Interviewer: Which surface does the binder cover? The target is a Cro/Cl family transcriptional regulator from Acidithiobacillus, possibly just one domain, and the binder is a nanobody.

Target sequence: MDIRTYAIKHGGFPRIAEILGFNAEFLRQVAKGRRRVSAENAVRIELLTQGTVTRAELRPDIFHPRSPIQGDTSSQTPAAGRESA

Starting nanobody: QVQLQESGGGLVQAGGSLRLSCAASGRTDIIVNEGWFRQAPGKEREFVATINWNGTSTYYTDSVKGRFTISRDNAKNTVYLQMNSLKPDDTAVYYCAAIISIPRSVRDESDYDYWGQGTQVTVSS

Here is the predicted structure of the unmutated complex.
């Protein structure tokens, strides 16, 4: 789910920004593609939204939907832990 | 998944100070907010203060504003409640609690998913 849709569902950018620990205008700019969260904050937002807003959605330039670092498939024991997406 | 342990409670004279600590362990990376509630004998548990995961948002109940300060040290996974100018009415068991889901309100105990065992604070007149 993109961050704009998430914000609409959960009471708007001011409320979501406060919960996630960001400035509301910054998150609006992120949703518009004008600003980016750090890789660390992309991981944090994914965790704080219980996987609803993913790190790959926030930073597609860094994360793949099957990131070999954190985005294991339903199987947590791949034959090689260094698989690229 | 999250465990919370309070410390720092005790007996103090009115006008004195105490600092409570809440050490979090387990899945601390999913905690949205941590807060303090208190329950005096014969009363319902009430909200005291809350802080979000990176410390940019704090809220206090009106009766403690200007006297209590909530803070956090993320390197230690610990939230603090600095209690100054203590009054006999502050006497209660103080509970640390954590939210891991998107809350409706950070002041409502029903939004808090994990709870500590409590620490007694007694303020003598």
């Amino acid at each position: 789910m993109d961050i704009r849709t998430y914000a609409i569902k959960h009471g708007g950018f001011p409320r979501i920004a406060e919960i996630l620990g960001f400035n509301a205008e910054f998150l609006r700019q992120v949703a518009k593609g004008r600003r980016r969260v750090s890789a660390e904050n992309a991981v944090r937002i994914e965790l704080l939204t219980q996987g609803t807003v993913t790190r790959a959605e926030l930073r597609p330039d860094i994360f793949h939907p099957r990131s070999p670092i954190q985005g294991d498939t339903s199987s947590q024991t791949p034959a090689a832990g260094r698989e690229s997406a | 998944q999250v465990q919370l342990q309070e410390s720092g409670g005790g007996l103090v004279q009115a006008g004195g100070s105490l600092r409570l600590s809440c050490a979090a362990s387990g899945r601390t990376d999913i905690i949205v907010n941590e807060g303090w509630f208190r329950q005096a004998p014969g009363k319902e548990r009430e909200f005291v203060a809350t802080i979000n995961w990176n410390g940019t948002s704090t809220y206090y109940t009106d009766s403690v504003k200007g006297r209590f300060t909530i803070s956090r040290d993320n390197a230690k996974n610990t939230v603090y409640l600095q209690m100054n100018s203590l009054k006999p009415d502050d006497t209660a068991v103080y509970y640390c609690a954590a939210i891991i889901s998107i809350p409706r309100s950070v002041r409502d105990e029903s939004d808090y998913d994990y709870w500590g065992q409590g620490t007694q604070v007694t303020v003598s007149s």

Designer: It covers a mostly helical patch, where the target's hydrophobic I19, L20, L47 and L48 lie among polar H10, R15, E18 and R44, with G21 and Q50 in adjoining loops. Numbering is sequential along each chain, without an antibody scheme. Every structure here, like every gain or loss, is a computational estimate rather than a measurement.

Interviewer: How does T56->I/I102->L fare in the nanobody?

Designer: T56 in CDR2 grazes target G21, while I102 in CDR3 rests against target H10 and I19. The candidate ranks lower than the start. It has no reliable pose, and neither edit can be singled out.

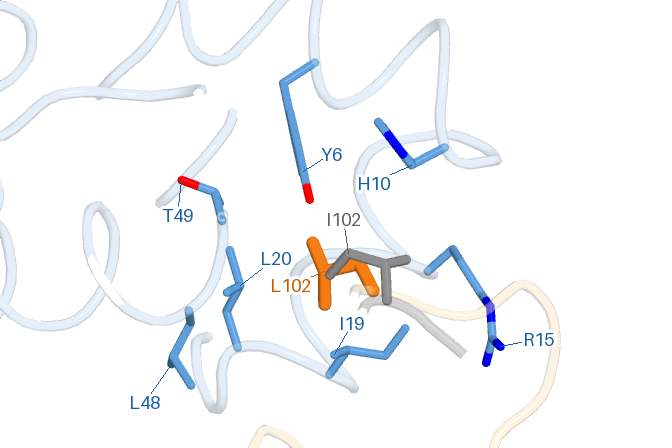
I102->L near target H10, R15 and I19, with the old side chain gray, the new one orange and target residues blue. Dashes in these pictures mark polar contacts in a single prediction; the description keeps to bonds found in a majority of the models.

Interviewer: What about P103->L?

Designer: This CDR3 proline lies against target I19 and makes a backbone hydrogen bond to R15. Predicted affinity is lower with leucine. Its placement is uncertain, but proline's ring may hold the loop in a useful shape.

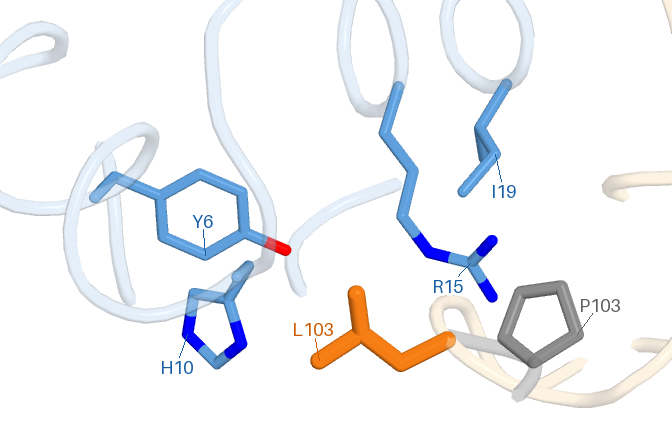
P103->L beside target R15 and I19.

Interviewer: And I30->P/Y59->D?

Designer: I30 in CDR1 contacts target L47, and Y59 in CDR2 leans on target E18 and hydrogen-bonds to it. This is expected to be a weaker binder. The pose is unresolved; aspartate could repel E18, or proline could distort CDR1.

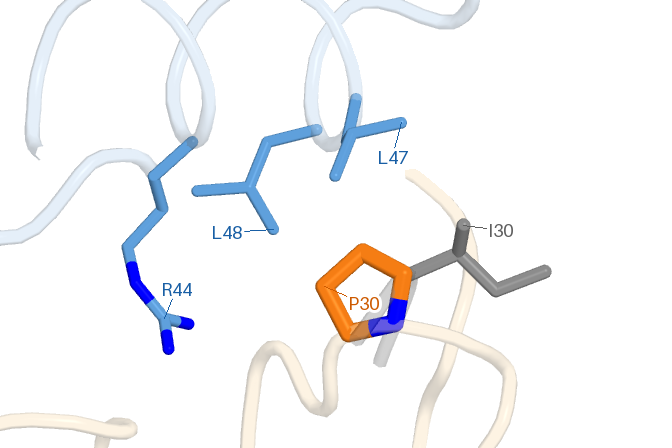
I30->P near target R44, L47 and L48.

Interviewer: What does R27->I do?

Designer: R27 in CDR1 only brushes target L47. The candidate ranks lower. No dependable pose emerges, and such a marginal contact doesn't explain the loss.

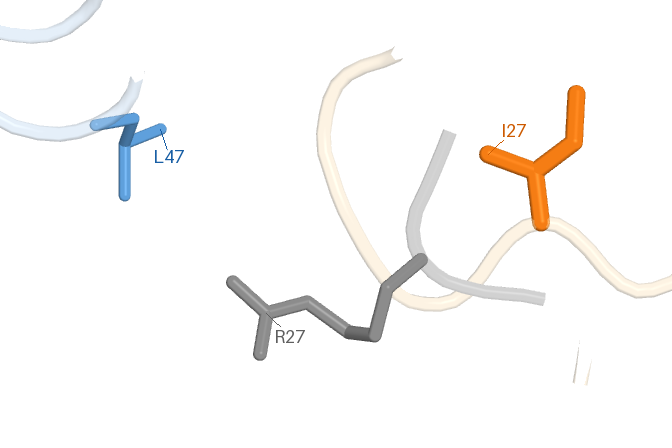
R27->I beside target L47.

Interviewer: How about W53->Y/S101->L?

Designer: W53 in CDR2 nestles against target L20, R44 and L48 and hydrogen-bonds to L20's backbone. S101 in CDR3 skims target Q50. Predicted affinity is lower, with no clear binding arrangement. Tyrosine may fill tryptophan's space poorly, though the leucine could also be responsible.

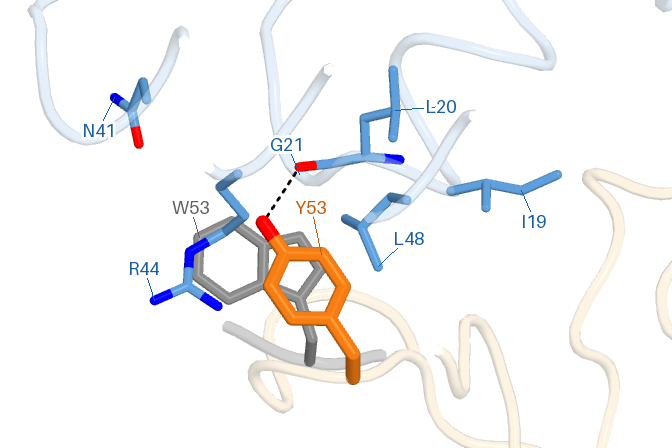
W53->Y near target L20, R44 and L48.

Interviewer: What happens with S57->K?

Designer: S57 in CDR2 sits against target E18 and hydrogen-bonds to it. The lysine version is expected to be a weaker binder, and the prediction cannot place it firmly. Despite the complementary charge, a long side chain may not fit where serine does.

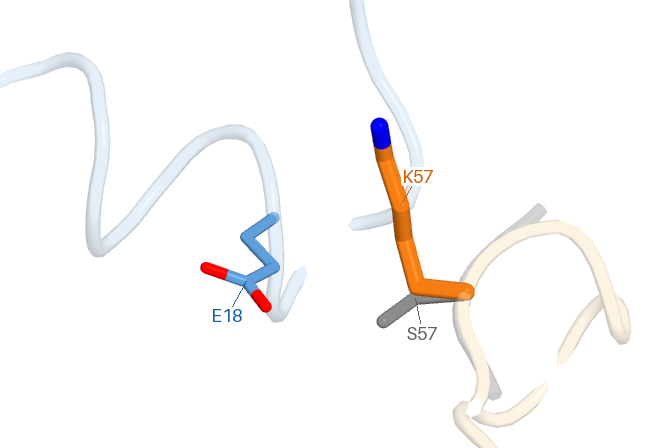
S57->K beside target E18.

Interviewer: And S57->R/P103->S?

Designer: These replace the serine bonded to target E18 and the proline touching target R15 and I19. The pair ranks lower. Without a trustworthy pose, either crowding at 57 or a looser CDR3 is plausible.

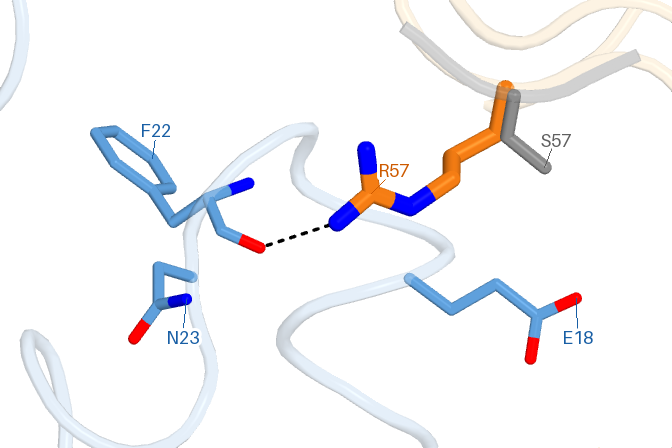
S57->R near target E18, F22 and N23.

Interviewer: What does P103->I give?

Designer: Again the edit replaces the proline beside target R15 and I19. Predicted affinity is lower, and the pose is doubtful. As with leucine, hydrophobicity alone seems no substitute for the ring.

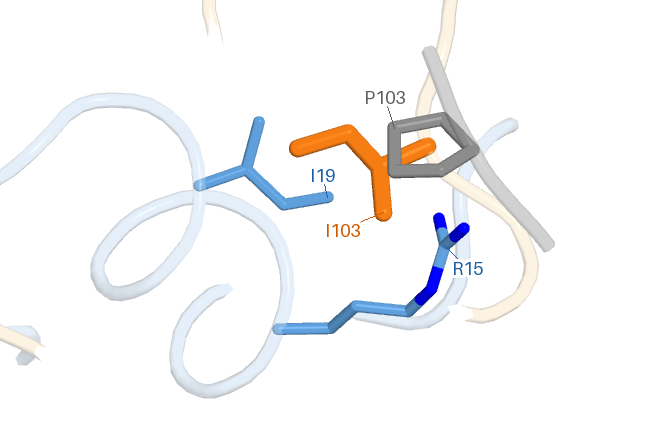
P103->I laid onto the earlier design's pose, beside target R15 and I19.

Interviewer: How does Y59->I do?

Designer: The tyrosine offers target E18 both surface contact and a hydrogen bond. Isoleucine ranks lower and yields no settled pose. Like aspartate, it lacks tyrosine's reach and hydroxyl donor, which probably suit the glutamate.

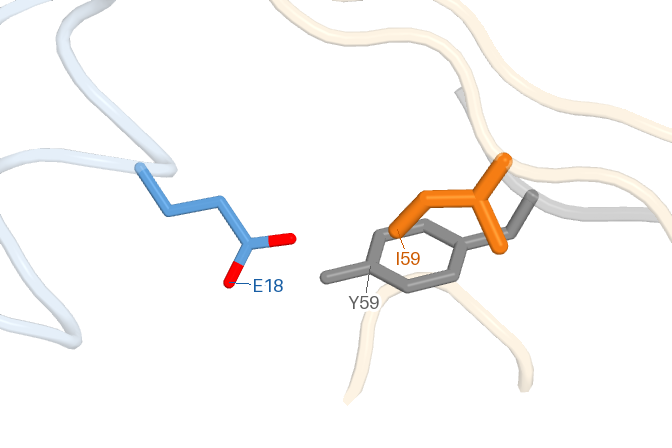
Y59->I beside target E18.

Interviewer: And R27->K?

Designer: That arginine has just its light touch on target L47. The candidate is expected to be a weaker binder, with uncertain docking, so the start remains the current lead. Keeping the positive charge is apparently insufficient, and the contacts don't say why.

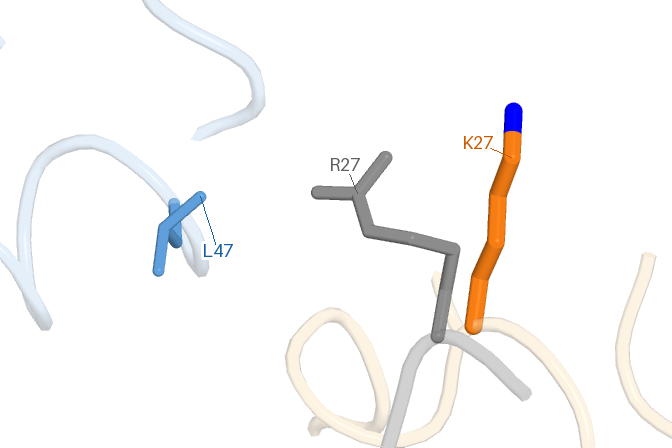
R27->K beside target L47.

Interviewer: What about I102->F?

Designer: The isoleucine contacts target H10 and I19. Predicted affinity is higher with phenylalanine, and this becomes the current lead. The ring keeps those neighbors and also reaches target Y6, R15 and I16, suggesting that a broad aromatic face fills this spot better.

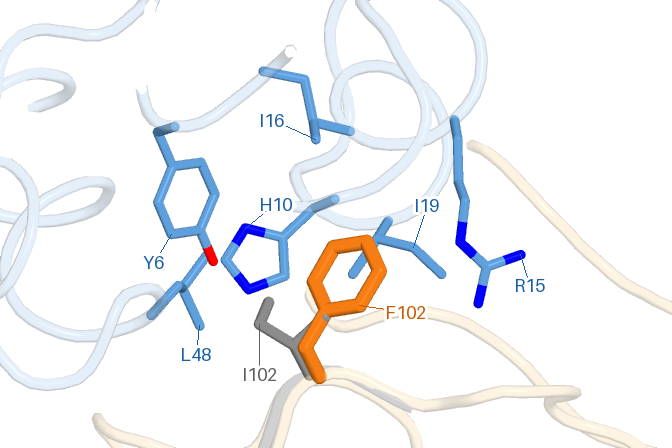
I102->F among target Y6, H10, R15, I16 and I19.

Interviewer: On that background, what does T56->S/S105->D do?

Designer: T56 grazes target G21, and S105 in CDR3 grazes target R15. The candidate ranks much higher, so both edits join F102 in the current lead. S56 lightly touches target E18 and G21, while D105 still only skims R15. Aspartate may be attracted to that arginine, but these faint contacts don't explain so large a gain, and neither edit is tested alone.

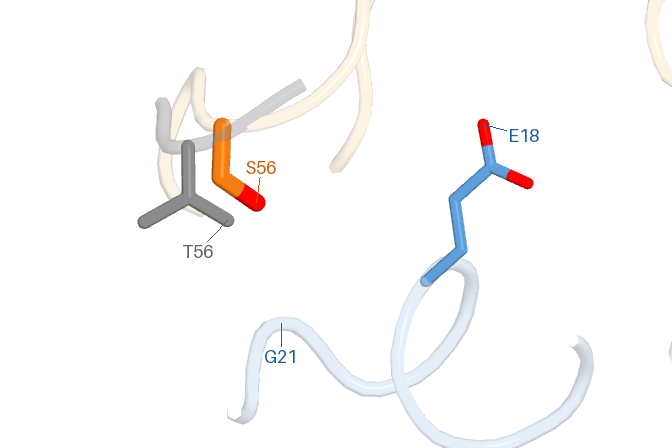
T56->S near target E18 and G21.

Interviewer: How does F102->I/R104->P compare?

Designer: F102 spans the target patch from Y6 to I19, and R104 in CDR3 makes a backbone hydrogen bond to target R15. This is expected to be a much weaker binder than the current lead. It has no credible pose. Losing the aromatic ring probably hurts, and proline may also disrupt the backbone bond.

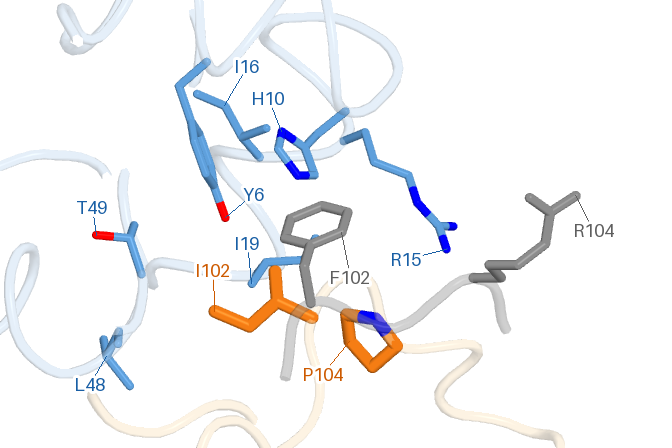
F102->I/R104->P near target Y6, H10, R15, I16 and I19.

Interviewer: And S101->P?

Designer: The serine is only just in reach of target Q50. Predicted affinity is far lower, and the pose is undetermined. Proline removes the hydroxyl and constrains the backbone, which might misplace neighboring F102.

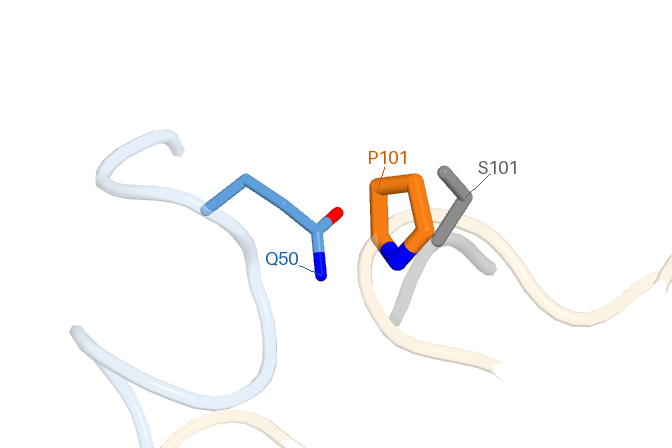
S101->P laid onto the earlier design's pose, beside target Q50.

Interviewer: What comes of F102->V?

Designer: The ring lies against target Y6, H10, R15, I16 and I19. Valine ranks far lower. There is no firm pose to inspect, but it is probably too small to cover that surface.

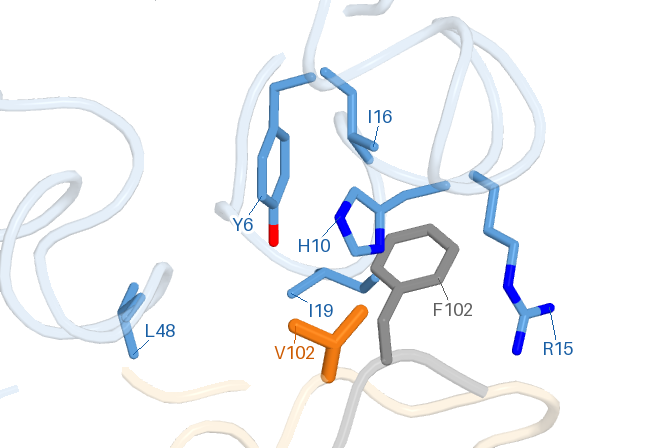
F102->V among target Y6, H10, R15, I16 and I19.

Interviewer: What about D29->A/N54->S?

Designer: D29 in CDR1 contacts target L47 and makes a backbone hydrogen bond to R44. N54 in CDR2 hydrogen-bonds to target G21's backbone. Predicted affinity is much lower. Both bonds disappear, leaving A29 brushing target L47 and L48, and S54 brushing G21. The shorter side chains may loosen both loops' hold, though their shares can't be separated.

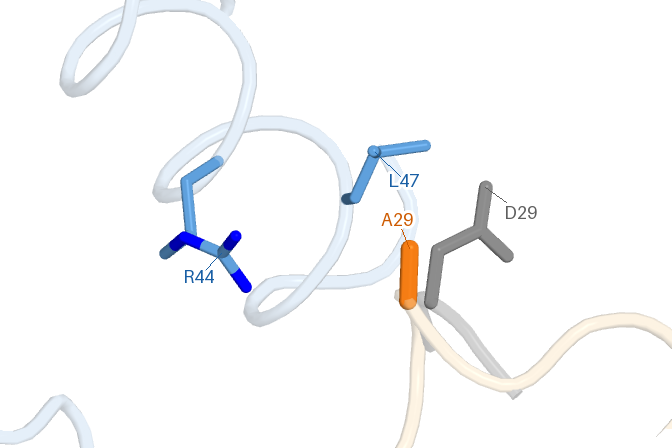
D29->A near target R44 and L47.

Interviewer: How does N33->F fare?

Designer: N33 in CDR1 has no consistent contact with the target. The candidate is expected to be a stronger binder and becomes the current lead. F33 settles against target I19, likely burying more of that hydrophobic side chain. CDR2's contacts shift too: S57 now bonds to target E18's backbone instead of its side chain, Y59 loses its close packing with E18, and W53 loses its packing with target L20.

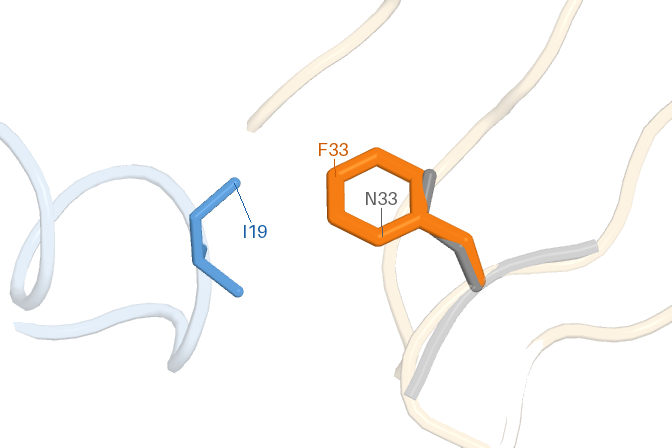
N33->F beside target I19, with the old binder laid onto the new pose.

Interviewer: And V32->I?

Designer: V32 in CDR1 lightly touches target I19, L48 and Q50. Isoleucine ranks higher and is kept. It fits against I19, its extra carbon presumably closing a gap. Elsewhere, binder S101 gains a hydrogen bond to target Q50, and F102 extends to target L20.

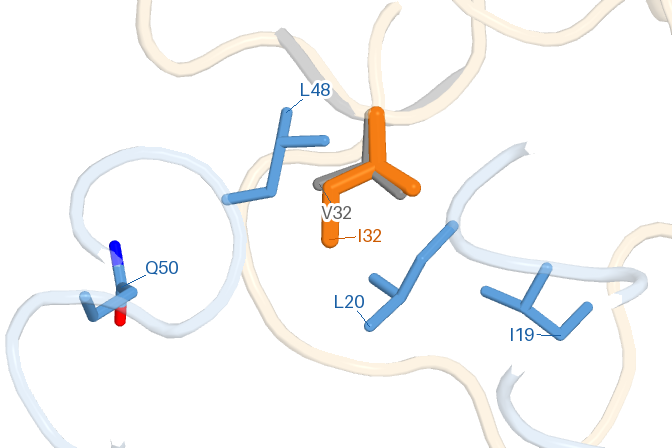
V32->I near target I19, L20, L48 and Q50.

Interviewer: Which design is best overall?

Designer: The one carrying V32->I/N33->F/T56->S/I102->F/S105->D. It ranks far higher than the start, and its interface is predicted with confidence.

Final nanobody: QVQLQESGGGLVQAGGSLRLSCAASGRTDIIIFEGWFRQAPGKEREFVATINWNGSSTYYTDSVKGRFTISRDNAKNTVYLQMNSLKPDDTAVYYCAAIISFPRDVRDESDYDYWGQGTQVTVSS

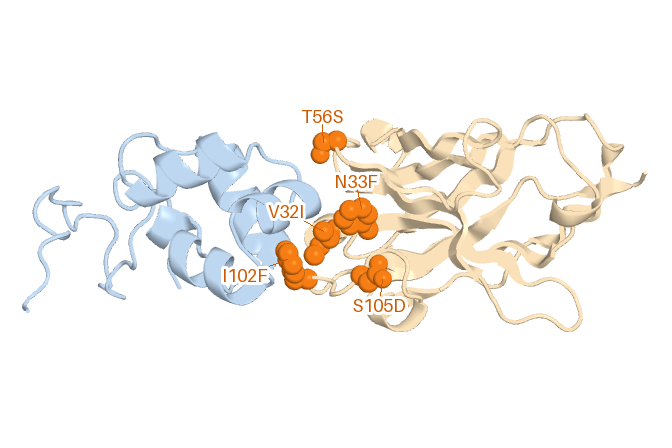
The whole final complex, with the target pale blue, the binder pale orange and side chains that differ from the start as orange spheres.

Interviewer: So what does this target want from a binder?

Designer: The predictions favor hydrophobic cover around target I19, supplied by binder I32, F33, P103 and an aromatic F102 that also reaches target Y6, H10, R15, I16 and L20. Binder W53 covers target R44 and L48, and D29 meets L47.

Around that core, they favor hydrogen bonds: binder N52, S57 and Y59 to target E18, W53 and N54 to the backbone of L20 and G21, S101 to Q50, and the backbones of D29 and R104 to R44 and R15. S56 and D105 are supported only as a pair.

They argue against smaller aliphatic side chains at binder position 102, proline at 101, long basic residues at 57, shortening D29 and N54 together, and the replacements tried for R27, Y59 and P103.